# A minibinder against the flagellar protein FliS

The starting design was a helical minibinder of 66 residues, set against FliS from an unclassified Planctomycetota bacterium.

Target sequence: MSSKNPVAAYQETSLESAPPIKIVRLLYQSAIRRMEQARRLELPAQVAAFNEAIAKSDAIVTELRFSLDHSHSPDLCQRLEGLYLFVEERLGLAMGERNGEHLLPALTVMRTLLDAWEQVELQVGQAA

Starting binder: MDEKEKRRRARLSPFGSDDPEWAEELAQEQIKNDPEGLKSAAKSISDSTRRRLRKLAKEELEDEEE

A model of the two together, with the target as the first chain:
């Protein structure tokens, strides 16, 4: 240890110290942003950027699905898993058919879930 | 459509369903109304999984700056 970073000492909200619920919220926001980006792209001219945005969103949703611990709250985890698989299927269809319309139902689901996570995060913050 | 039929469809709708109405209904009716379940799910995330998620979130923030 050659030095301490004083900025790190006050970083209560830094990503390194973020609670899991904040990390989940940030990933939801990123996945949604990637899907929105994909829908704004011109096809077929921008198909490479379209595929990249979908692949980035897919990686996020897949990691969220694998983060589920079905030994805790198995009914909820099964429901979330089904929704994540639905979204992943929509991402695959959008890429395979080169059609961002498939993303609209996935965006609706992800935005609804994001709102639920934000409400829980707010409740935890208020209880503190 | 009655409430019993909606719940039967949600339980019988397996991976890869093409039914957007089922997915939207499940999210709104079953997930949003279970905040304690969501809190528990977040707390159950293992340290190794949390590190993977954090790395991915950091990568997304860095990509956004480009």
């Amino acid at each position: 240890m050659s030095s301490k970073n004083p900025v790190a000492a006050y970083q209560e909200t830094s990503l390194e110290s973020a609670p899991p619920i904040k990390i989940v919220r940030l990933l939801y926001q990123s996945a949604i942003r990637r899907m929105e980006q994909a829908r704004r792209l011109e096809l077929p001219a921008q198909v490479a950027a379209f595929n990249e945005a979908i692949a980035k969103s897919d990686a996020i949703v897949t990691e969220l699905r694998f983060s589920l611990d079905h030994s805790h709250s198995p009914d909820l985890c099964q429901r979330l898993e089904g929704l994540y698989l639905f979204v992943e299927e929509r991402l695959g269809l959008a890429m395979g058919e080169r059609n961002g319309e498939h993303l609209l139902p996935a965006l609706t689901v992800m935005r609804t879930l994001l709102d639920a996570w934000e409400q829980v995060e707010l409740q935890v913050g208020q209880a503190a | 459509m009655d409430e019993k039929e909606k719940r039967r469809r949600a339980r019988l709708s397996p991976f890869g369903s093409d039914d957007p109405e089922w997915a939207e209904e499940l999210a709104q009716e079953q997930i949003k109304n279970d905040p304690e379940g969501l809190k528990s799910a977040a707390k159950s995330i293992s340290d190794s999984t949390r590190r993977r998620l954090r790395k991915l979130a950091k990568e997304e923030l860095e990509d956004e700056e480009e």

The binder's helix 2 lay across target L83, T112 and L113, its helix 3 met target W117 and V120, and its helix 4 ran along target L27 and I60, ending in salt bridges. Nothing here was measured: the structures were computed, and each effect on binding reflects a prediction model's assessment of the interface.

Each round made changes to the parent, the best design up to that point.

## Along the three contact helices

In round 1, with S44N and A57V introduced, predicted affinity rose. In helix 4, A57 had touched only target L27, whereas valine also reached L15 and L26, plausibly filling a hydrophobic space too roomy for alanine. In helix 3, N44 kept serine's contact with target H72 but lost D69. Neither change was tested alone, and both were carried forward.

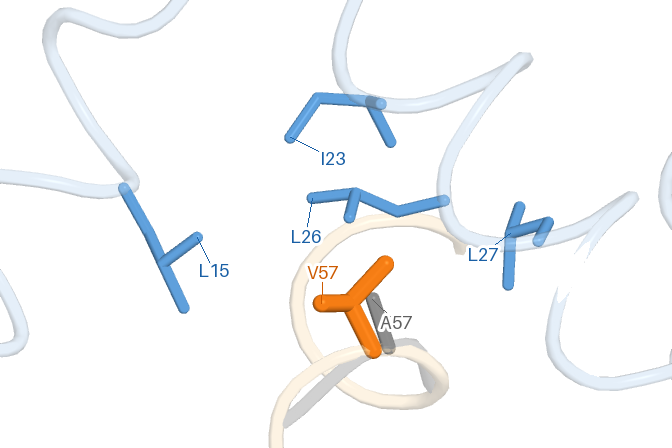
A57V beside target L15, I23, L26 and L27, with the old side chain gray, the new one orange and target residues blue. In every panel, a dashed line is a polar contact in that particular model; the text follows the consensus of the predictions, so the two can differ.

Round 2 examined R9A with L26F, and the predicted result was parity with the parent, which was kept. Position 9, in helix 1, had no steady target contact as either residue. In helix 2, phenylalanine rested on target L83 just as leucine had, so the larger ring apparently found nothing more to grip.

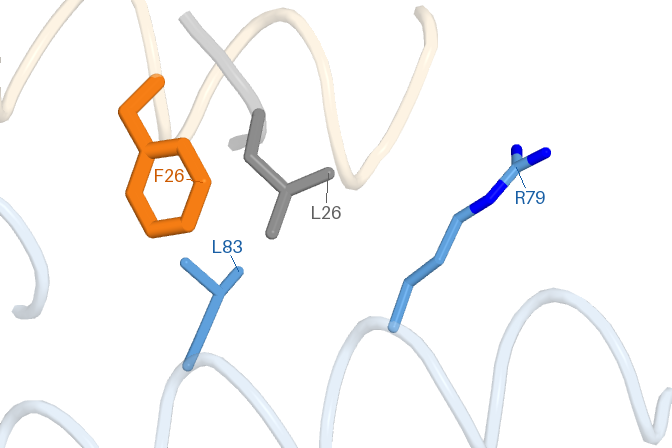
L26F with target R79 and L83.

Round 3 brought L38K and I45N, and modelled engagement faded sharply. Binder L38 had nestled against target A116, W117 and V120, while I45, in a loop, touched target S67. The variant could not be placed reliably, so its contacts are unknown. A likely cause was the cost of putting a charge on a hydrophobic patch, though I45N may have contributed.

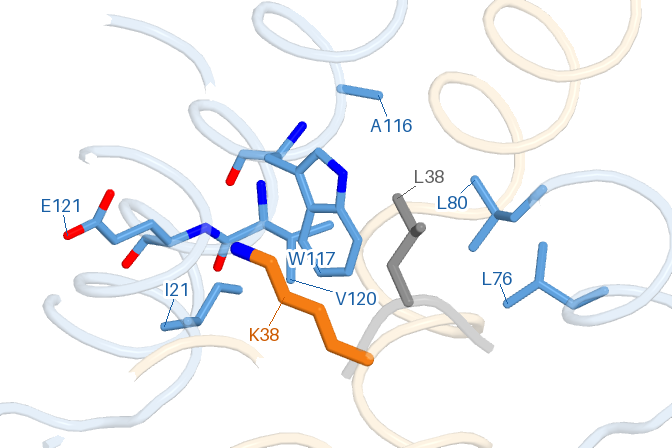
L38K overlaid on the parent's pose, near target L76, L80, A116, W117 and V120.

## Helix 2, helix 3 and the turn between them

Round 4 gave the binder D34S and P35L, and the model indicated an improvement in binding. D34, in the loop, had only grazed target L76; serine settled against it and hydrogen-bonded to target R79. P35, in helix 3, had skimmed target V120 and Q123; leucine lay against A116, Q119 and V120. Either the polar bond or the added nonpolar contact could have helped. This variant became the parent.

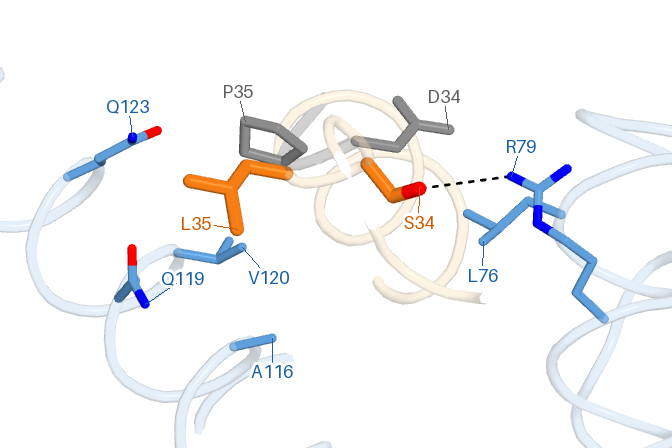
D34S and P35L with target L76, R79, A116, Q119, V120 and Q123.

With I31V and L61Y introduced in round 5, computed affinity fell. In helix 2, the shorter valine kept target L113 but traded T112 for A116. In helix 4, L61 had hardly reached target Q11, while tyrosine touched target L26 and hydrogen-bonded to its backbone. Trimming the isoleucine may have cost more than that bond returned, but the tyrosine could also have been a poor fit.

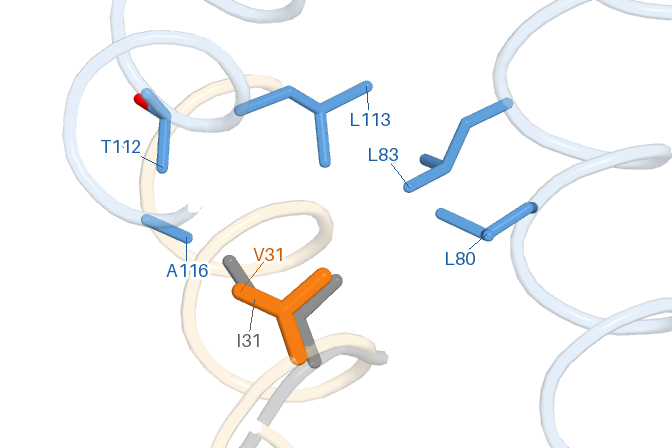
I31V among target L80, L83, T112, L113 and A116.

For E36R with N44R, in round 6, predicted binding matched the parent's, and neither change was kept. In helix 3, position 36 went from brushing target Q123 to having no stable partner. R44 retained target H72 and added a salt bridge to D69. Exposed charge pairs compete with water, which may explain why this one brought no net gain.

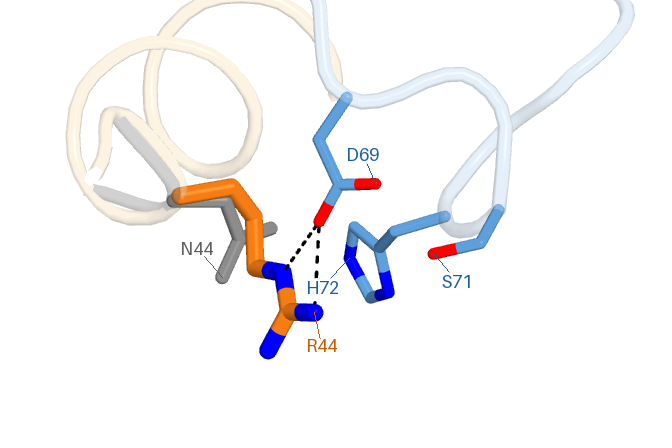
N44R near target D69, S71 and H72.

The A27V and L35I variant of round 7 likely engaged the target less well. A27, in helix 2, had sat against target V109 and T112, and valine added L83 and L113. Isoleucine at 35 kept only target V120. Nearby, binder D18 lost its bonds to target R90 and H102, and binder A23 left target P105. The branched valine may have wedged helix 2 out of place despite touching more residues.

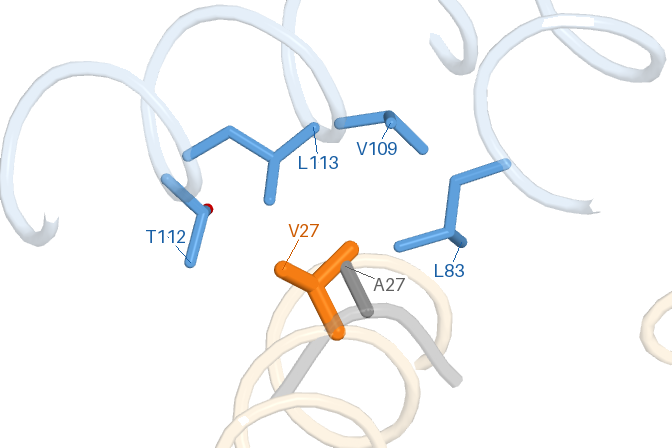
A27V facing target L83, V109, T112 and L113.

## The loops and neighbouring helices

In round 8 the binder took on D18S and N44S, for a large predicted loss of binding. D18, in the loop before helix 2, had formed a salt bridge with target R90 and a hydrogen bond with H102. Neutral serine only skimmed target F86, E89 and R90. Position 44 still touched target H72, so the missing carboxylate seemed the likelier cause, although N44S also undid a change from round 1.

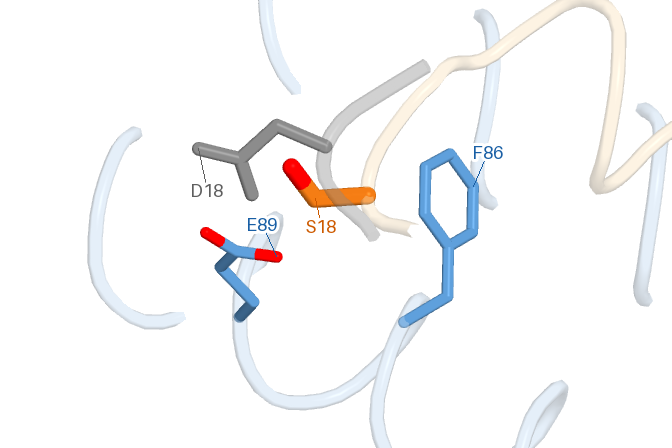
D18S near target F86 and E89, with the parent overlaid on the variant's pose.

With S34F and K39P introduced in round 9, predicted affinity dropped steeply. Phenylalanine touched target L76 and R79 but could not make serine's hydrogen bond. Proline kept target V120 and lost lysine's contact with V124. Because it lacks a backbone amide hydrogen, proline may also have distorted helix 3, where binder L35 lost target Q119 and binder L38 lost target L80.

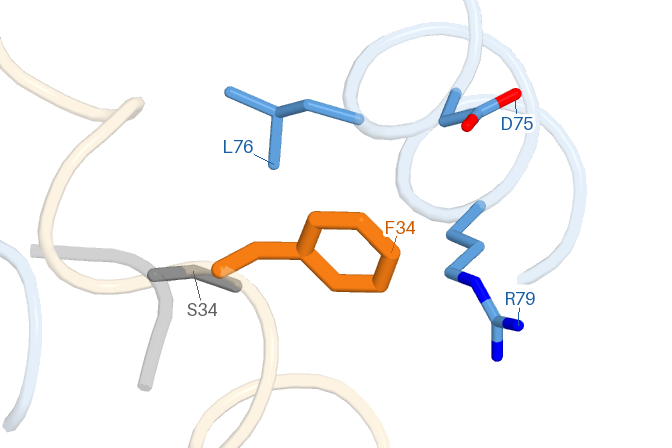
S34F beside target D75, L76 and R79.

Round 10 examined E24T with N44Y, and the computed result was a large loss. E24, in helix 2, had leaned on target T108, while threonine had no steady partner. Tyrosine at 44 touched target H72, as asparagine had. Binder D18 and A23 again lost their hold, suggesting that this end of the interface loosened, perhaps because threonine is shorter and less suited to a helix.

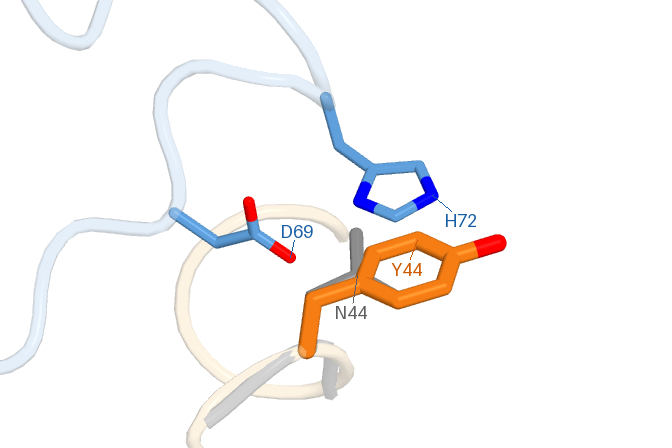
N44Y beside target D69 and H72.

In round 11, engagement likely remained steady with L26F and I45Q, and the parent stayed. F26 again rested on target L83. Glutamine at 45, like isoleucine, only brushed target V24 and S67, with a faint extra touch on P20. That this loop position accepted a polar residue pointed further toward L38K as the trouble in round 3.

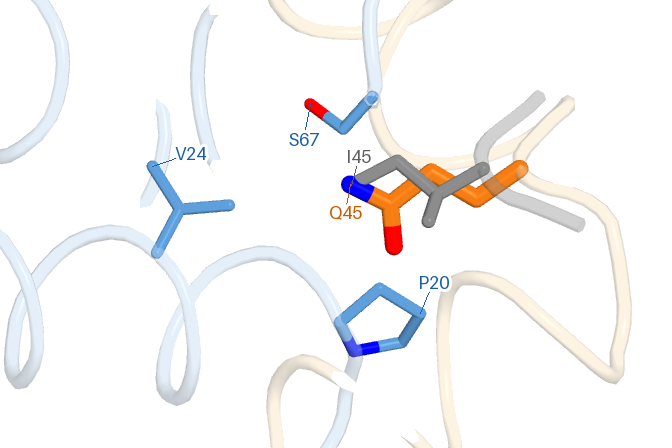
I45Q near target P20, V24 and S67.

## The faces of helices 2, 3 and 4

Round 12 gave the binder A27T and Q30R, and the model indicated a loss of binding. Threonine kept target T112 but exchanged V109 for L113, and binder D18 lost its bond to target H102. Arginine preserved Q30's contacts with target R79 and L83, including a hydrogen bond involving the backbone. As in round 7, a branched residue at 27 accompanied a decline, suggesting limited room, though repulsion from target R79 was also possible.

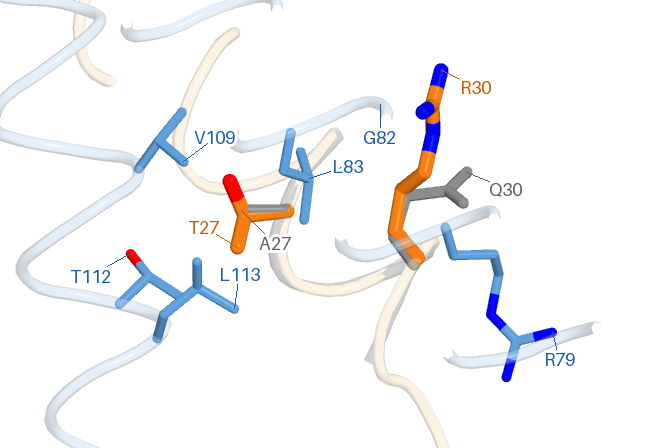
A27T and Q30R with target R79, L83, V109, T112 and L113.

With L56R and E65D introduced in round 13, modelled affinity declined. In helix 4, L56 had lain against target L27, I60 and E63. Arginine kept the first two and formed a salt bridge with E63, while position 65 had no steady contact before or after. The bridge perhaps failed to repay the cost of holding a charge beside nonpolar side chains.

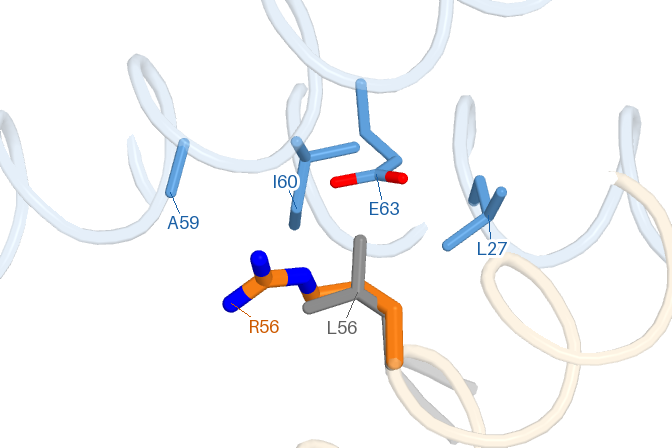
L56R among target L27, A59, I60 and E63.

For Q30W with I45L, in round 14, predicted binding fell far below the parent's. Tryptophan abandoned target R79 and L83 for L76, L80 and L113, and binder D18, A23 and A27 each lost a contact. Leucine at 45 made only glancing contact, much like isoleucine. The bulky ring probably displaced helix 2 as it moved onto the hydrophobic surface.

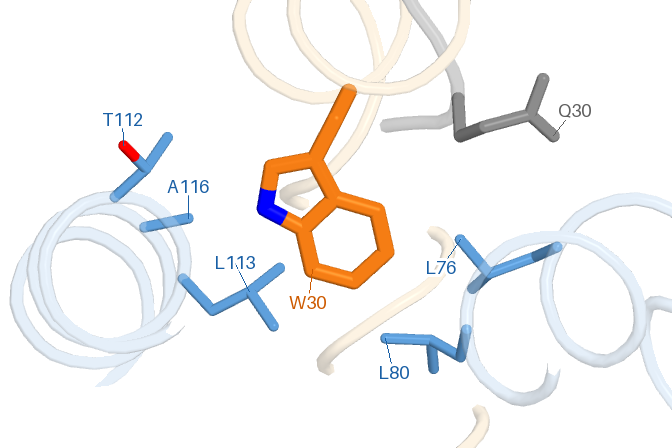
Q30W near target L76, L80, T112, L113 and A116, with the parent overlaid on the variant's pose.

In round 15, L26M with Q30K likely left engagement level, and the pair was set aside. Methionine touched target F86 as well as L83, and lysine reproduced glutamine's contacts with target R79 and L83. A positive charge thus seemed tolerable at 30, making A27T the stronger suspect in round 12.

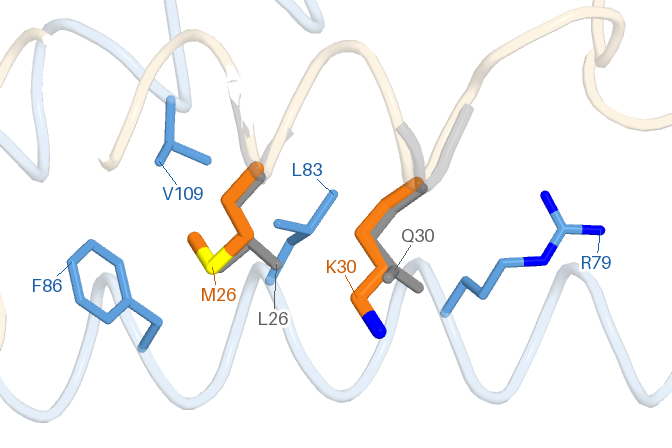
L26M and Q30K with target R79, L83, F86 and V109.

Round 16 gave the binder L38F and K58L, with a predicted loss of binding. Phenylalanine met the same target residues as leucine: L76, L80, A116, W117 and V120. In helix 4, L58 kept target E12 and L15 but gave up lysine's salt bridge to E16. Crowding by the ring, the lost charge pair, or both could have been responsible.

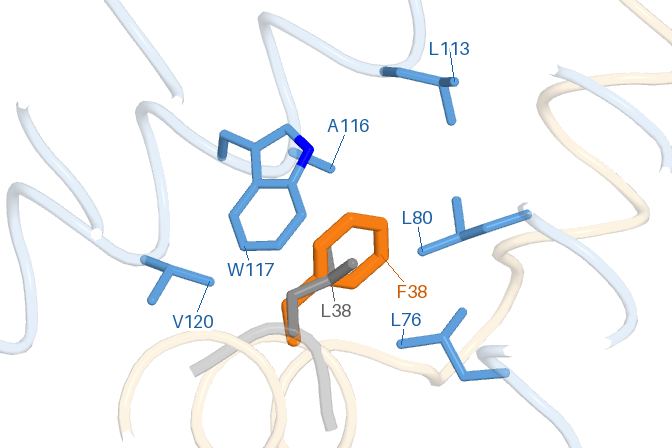
L38F against target L76, L80, L113, A116, W117 and V120.

With L35N and L56V introduced in round 17, predicted affinity held steady, and the parent was kept. Asparagine retained only target V120, and valine only target L27. The thinner contacts did not explain the level result, but it suggested that neither leucine was essential. That shifted suspicion in round 7 further toward A27V.

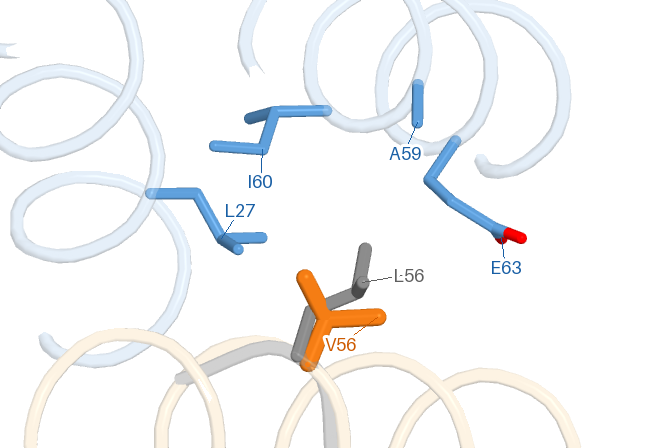
L56V near target L27, A59, I60 and E63.

## The whole interface

The best design was the one from round 4, carrying D34S, P35L, S44N and A57V. It was predicted to bind far better than the starting design, with a confidently modelled interface.

Final binder: MDEKEKRRRARLSPFGSDDPEWAEELAQEQIKNSLEGLKSAAKNISDSTRRRLRKLVKEELEDEEE

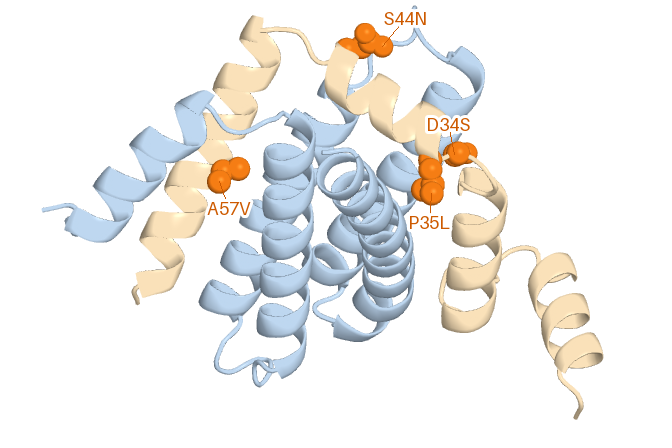
The final complex, with the target pale blue, the binder pale orange and side chains that differ from the start as orange spheres.

Because changes came in pairs, preferences at single positions remain inferences. The predictions favored nonpolar side chains of fitting size: binder L38 against target L76, L80, W117 and V120, binder V57 against target L15, L26 and L27, and binder I31 with a small A27 along target V109, T112 and L113.

Around that core, they favored an acid at binder 18 for target R90 and H102, a small hydrogen-bonding residue at 34 for target R79, and a long, flexible one at 30, either glutamine or lysine. They also supported keeping binder E24 by target T108 and binder K58 by target E16. Binder positions 26, 35, 44 and 45 each accepted some substitution.

The predictions argued against charge at binder 38 or 56, branching at 27, large rings at 30, 34 or 38, and proline at 39. Extra contacts or salt bridges alone were no guarantee of a predicted gain.